The target is 3-dehydroquinate dehydratase from a Hydrogenedentes bacterium, an enzyme of the shikimate pathway. The site, bound here by a modelled nanobody, spans loops, strands and helices and mixes charged and nonpolar side chains. Every structure and outcome below is predicted, and none is measured.

Target sequence: MIHIGQIALDGSPRIAVPFRDGNDPASIARAVELGMHIAELRIDQFANRGADHVLDEIAKFKGIPVLATIRSAAEGGNWADNDEIRFDLYKRILPHVDAVDIELSSKAIVSDVVSAAHAHGKPVVLSFHDFAKTPPLDALNAIARDARDAGADIAKVAAMCHSQDDVRALTRFTLDNAEEGVVVVGMGPIGVATRVLFPALGSLFTFAAYGEGTAPGQLQLEQMAEIFAEIYPN

Starting nanobody: QVQLVESGGGLVQAGGSLRLSCAASGIEVSNWDIAWYRQDPGKQRALVARIDTYGSTKYDDSVKGRFTISRDNAKNTVHLQMNSLKPEDTAVYYCNAEVDGGEGEYWGQGTQVTVSS

Predicted starting complex, target first:
Amino acid sequence: MIHIGQIALDGSPRIAVPFRDGNDPASIARAVELGMHIAELRIDQFANRGADHVLDEIAKFKGIPVLATIRSAAEGGNWADNDEIRFDLYKRILPHVDAVDIELSSKAIVSDVVSAAHAHGKPVVLSFHDFAKTPPLDALNAIARDARDAGADIAKVAAMCHSQDDVRALTRFTLDNAEEGVVVVGMGPIGVATRVLFPALGSLFTFAAYGEGTAPGQLQLEQMAEIFAEIYPN
Amino acid sequence: QVQLVESGGGLVQAGGSLRLSCAASGIEVSNWDIAWYRQDPGKQRALVARIDTYGSTKYDDSVKGRFTISRDNAKNTVHLQMNSLKPEDTAVYYCNAEVDGGEGEYWGQGTQVTVSS
């Protein structure tokens, strides 16, 4: 059974919400009231990425499960710097967060991050993003296998959906890999249904937006929680 | 490989106009929130205008009525029409593409806009 802090990823639908820095503690508390289970800290998107500032921001989430992500620029994040510096930041934050995410493609440090996280008893999400398309099912299955072989507790796949065939491919991928720890997201407006349905198919958590900047393909936290109350009774 | 390439910057006198363009490759602008940000020396980038995938727009108060963001899906390009330019509009302007609340985010290299008195 995978845990992120005190939350068991037990098949109950779980909502992760991404955050930048500069959060007001009252706003964080409201997200919990609205149905957030996991806070994803996108540290690559912080205005100040100095380790002391990052630790101060993490401290605002005391009592809330934290997934920390320092996303590389190669996979749509804001970290374009040296990977040695990125790994040093992972090491500094690991005692204070409940899980970390690193890209399978970050070959220079992925093994080191996995080892460091496991030495602290923390699960690792190994992630893959395709912002242009949904790869075919056999390529998706190979990515999940490679993530597991690299030590992933959770393989995360996010892919841009251009048609219902893409949604169907991600559906089959989710079912095929449900027993081995996956998070699966169909990106863009066509992929919205994956965010609310895929928990029922074995995706361990899903993502919702909170605050400004609601984008197509992602629901606001309150909207997702309302949908979940209807389709996941109890 | 995702790329955003800005063009159309330059020097213009106050009261003039410029049209910035952001040409995308590796993504379809129809599926992304596209924005223009500005950066003054020593400051963080600030939102100027955004257009979402539904065509809804948002503007900073200082540019409302003067600037218009638009999207050309056939050319995979987003534009910022900048009218009635003021010296205060002088900055580096960046194109930004964002999907799914920041799950993916890309930046262009920036284009200089200079408005002379």

Numbering is sequential along each chain, not an antibody scheme. Changes are always in the binder and build on the current lead, initially the starting nanobody.

What happens with D to L at position 100? This CDR3 aspartate forms a salt bridge with target R195, lies against M187 and hydrogen-bonds to the G188 backbone.

Computed binding goes up, and the variant becomes the current lead. L100 holds target R195 through its backbone, while binder E103 takes over the salt bridge and joins binder V99 against target M187. The gain may come from this rearrangement, since E103 starts out near the like-charged target E40.

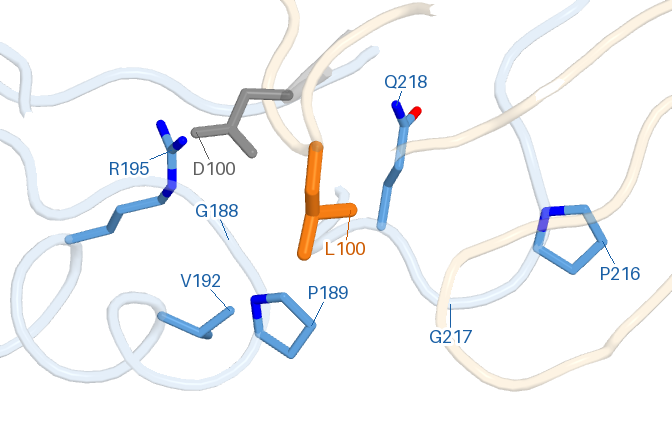
D (gray) to L (orange) at position 100, with target residues in blue, including G188, P189 and R195. Throughout, dashed lines are the polar contacts of just the one model drawn; some don't hold up in repeat predictions, and the text doesn't count them.

What about E to S at position 103 with G to A at position 104? E103 contacts target R195 and M187, while G104 grazes target G76 and F131.

The variant is far less likely to bind, by the model, and has no reliable placement. Losing the salt bridge is a plausible cause, but either change could contribute.

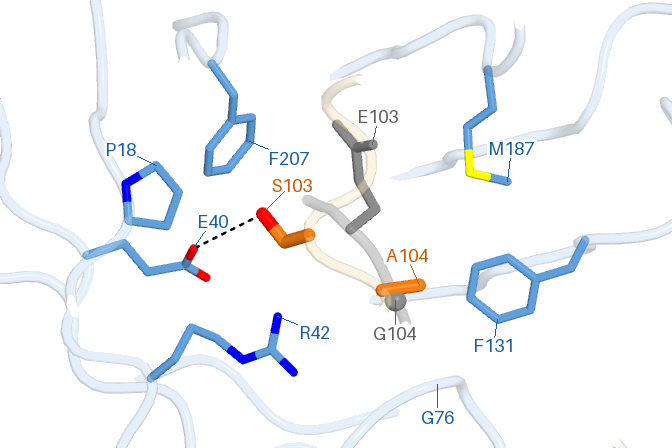
E to S at position 103 and G to A at position 104, with target R42, G76, F131 and M187.

How does S to K at position 56 fare alongside E to I at position 103? S56, in CDR2, has no lasting contact, whereas E103 pairs with target R195.

Predicted affinity is much lower, and the binding geometry is uncertain. Isoleucine cannot balance arginine's charge, which may explain the drop, though the lysine could also matter.

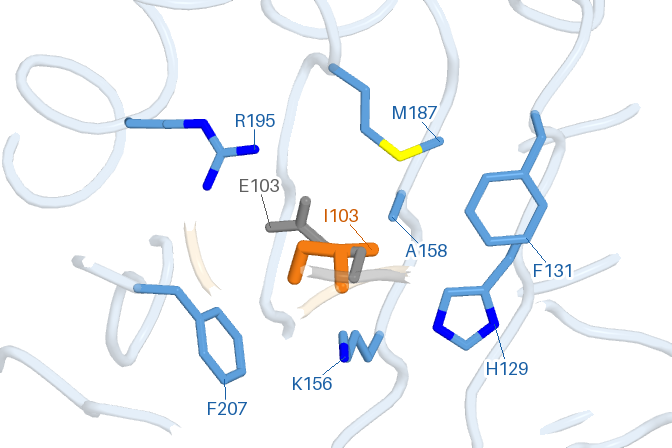
E to I at position 103, with target H129, M187 and R195.

What does G to A at position 104 do alone? The glycine only brushes target G76 and F131.

This is a poorer predicted binder. Alanine rests against both, but binder Y106 loses target F131, and binder E105 loses hydrogen bonds to target Q45 and N78. Even a methyl group seems to disturb the loop. The larger drop when serine accompanies it suggests that losing E103 has its own cost.

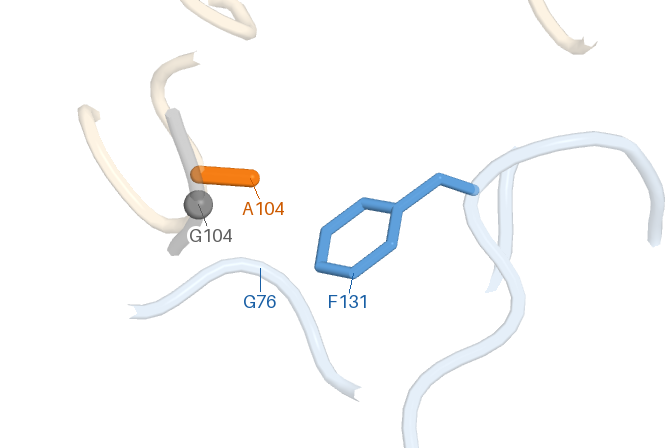
G to A at position 104, beside target G76 and F131.

What follows from R to N at position 50 plus G to F at position 101? R50, in CDR2, hydrogen-bonds to the backbone of target G213 and touches A215. G101 skims target P18 and R195.

Computed binding falls sharply. N50 makes no stable contact, while F101 settles against target R195, A208, A209 and L219. These added contacts may not repay the loss of the arginine's grip or the glycine's flexibility.

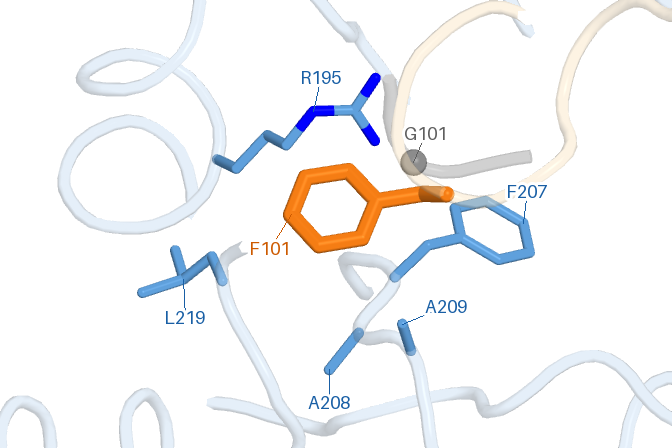
G to F at position 101, with target R195, A208, A209 and L219.

What comes of W to Y at position 32 with E to K at position 103? W32, in CDR1, lies against target F131 and M160, and E103 against target M187 and R195.

The variant is far inferior by the score, with no dependable pose. Lysine would probably repel target R195, and the effect of the smaller ring cannot be separated out.

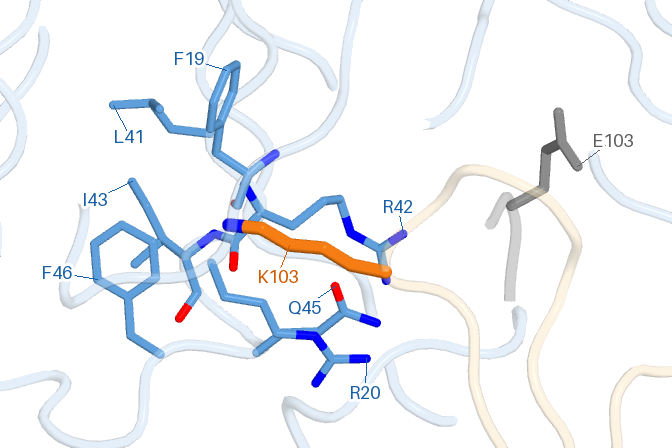
E to K at position 103, laid onto the earlier design's pose, with target R20, R42 and Q45.

How about D to E at position 33 with G to R at position 101? D33 touches target A215, and G101 has only glancing contact with target P18 and R195.

Predicted affinity is far lower. E33 additionally reaches target Q218, while R101 meets target T214 and sits near the positive R20. Binder L100 loses its hydrogen bond to target R195. Charge repulsion and a displaced loop are likely contributors.

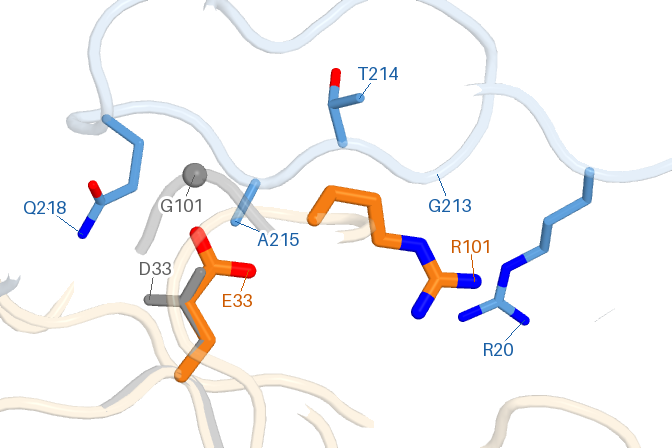
G to R at position 101 and D to E at position 33, with the old binder laid onto the new pose, near target R20, T214 and Q218.

What is the effect of V to M at position 99? The valine sits against target F131 and M187.

Computed binding goes down. Methionine keeps target F131 but trades M187 for M160, and the binder shifts, separating its W32 from target M160 and breaking the L100 hydrogen bond. The longer side chain may compete with the tryptophan for space.

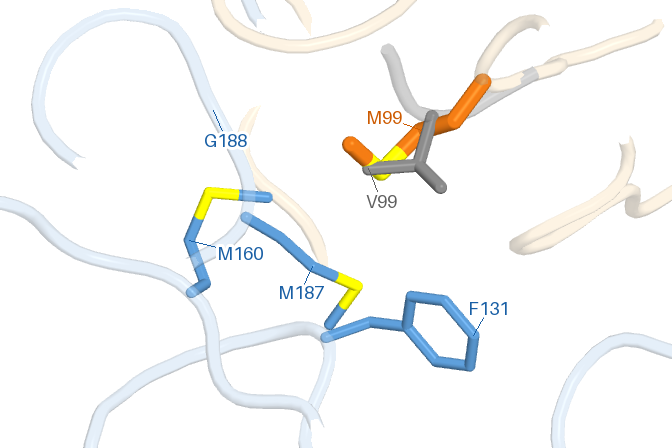
V to M at position 99, among target F131, M160 and M187.

Where does N to L at position 31 with E to Q at position 105 lead? N31 touches target M160 and P189. E105 forms a salt bridge with target R20 and hydrogen bonds with Q45, N78 and the G76 backbone.

Predicted affinity is essentially unchanged, so the current lead stays. L31 contacts target M160 and H162, Q105 keeps only the G76 and N78 bonds, and binder L100 gains target G188 and P189. Either the lost polar contacts matter little or new packing offsets them.

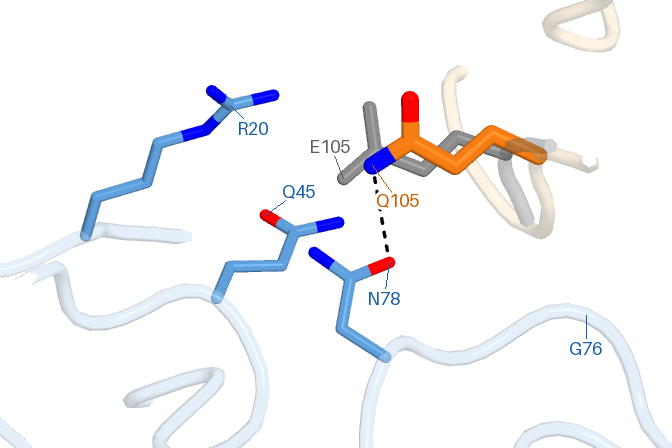
E to Q at position 105, with target R20, Q45, G76 and N78.

What results from K to Y at position 58 with G to R at position 101? Both original residues make only faint contact, K58 with target G213 and G101 with target P18 and R195.

The variant is inferior by the score. Y58 finds no steady partner. R101 again lies by target T214 and R20, and the L100 hydrogen bond again disappears, which points to the arginine as a liability.

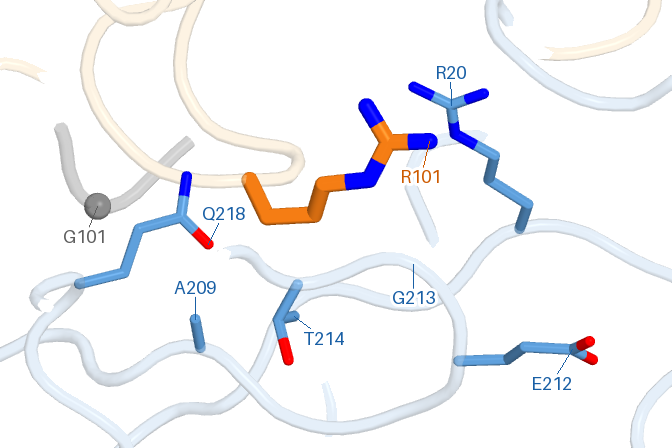
G to R at position 101, with the old binder laid onto the new pose, near target R20 and T214.

How do R to W at position 50 and V to Y at position 99 perform? R50 engages target G213 and A215, and V99 engages target F131 and M187.

They give a much poorer predicted binder. W50 holds no contact, while Y99 touches target M187 and hydrogen-bonds to the G188 backbone. The binder moves, and its N31 and W32 leave target M160. Bulk at 99 again seems disruptive, although losing R50 may add to the cost.

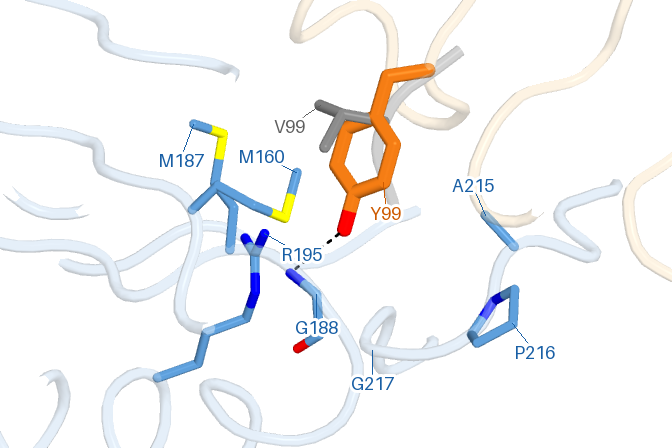
V to Y at position 99, with target M160, M187 and G188.

What about G to L at position 101 with E to L at position 105? G101 lightly touches target P18 and R195, while E105 bonds to target R20, Q45, G76 and N78.

Binding is much less likely, by the model, and no trustworthy pose emerges. Leucine may crowd the loop at 101, and its side chain cannot hydrogen-bond at 105.

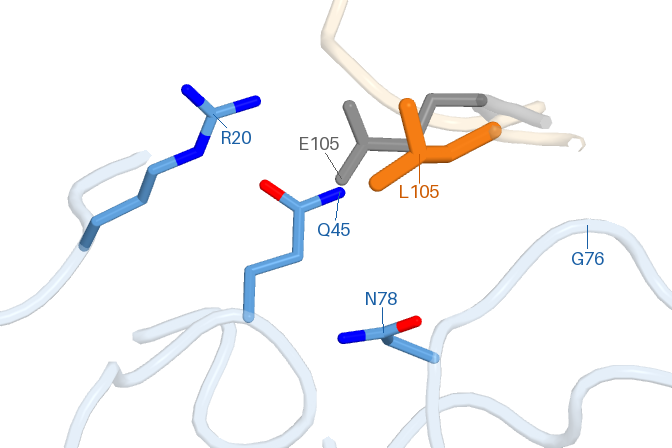
E to L at position 105, with target R20, Q45 and N78.

What happens when N to L at position 31 accompanies Y to F at position 106? N31 rests on target M160 and P189, and Y106 on target G76 and F131.

Predicted affinity is higher, and both changes enter the current lead. L31 keeps target M160, and F106 keeps both partners. Binder L100 gains target G188, P189 and G217, while E105 loses its salt bridge. Less polar side chains plausibly suit these surfaces, but neither change is tested alone.

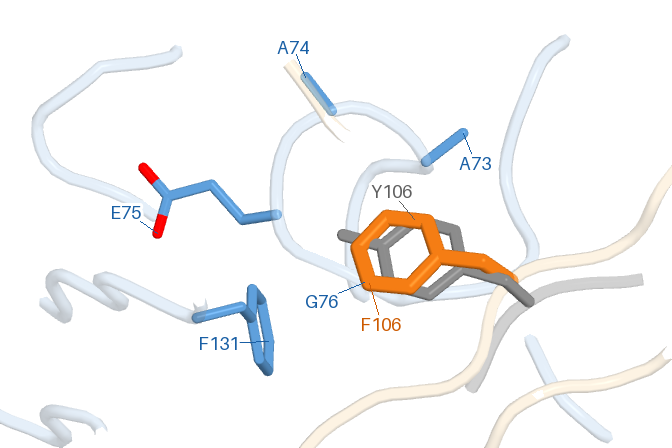
Y to F at position 106, beside target G76 and F131.

How does D to T at position 33 fare with Y to D at position 54? In the current lead, D33 grazes target A215 and Y54 lies on target P189.

Computed binding goes up, and both changes are kept. T33 still only grazes target A215, while D54 and binder D52 now meet target P216. These contacts do not clearly explain the gain or show which change supplies it.

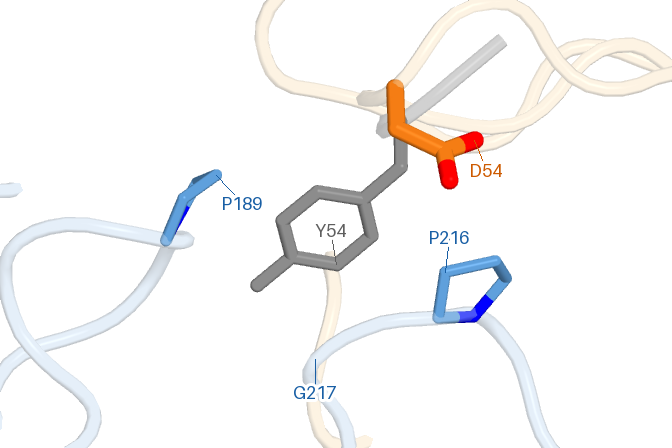
Y to D at position 54, with target P189, P216 and G217.

This variant is the best overall, a far better predicted binder than the start, with a confidently modelled interface. It carries L31, T33, D54, L100 and F106.

Final sequence: QVQLVESGGGLVQAGGSLRLSCAASGIEVSLWTIAWYRQDPGKQRALVARIDTDGSTKYDDSVKGRFTISRDNAKNTVHLQMNSLKPEDTAVYYCNAEVLGGEGEFWGQGTQVTVSS

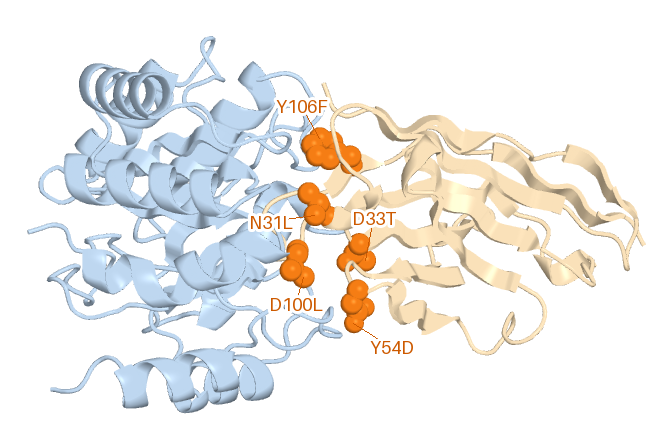
The final complex, with the target pale blue, the binder pale orange and the changed side chains as orange spheres.

Against this target, the predictions favor nonpolar packing around a salt bridge from binder E103 to target R195. They favor a compact V99 on target M187, L100 along target G188, P189 and G217, and aromatic rings at binder 32 and 106 on target F131. L31 and F106 are favored as a pair, as are T33 and D54. Binder 105 appears to need hydrogen bonding more than charge.

The predictions argue against enlarging binder V99 or G104. Replacing E103, G101 or R50 also looks unfavorable, as does placing a positive charge near target R20, though that evidence comes from paired changes.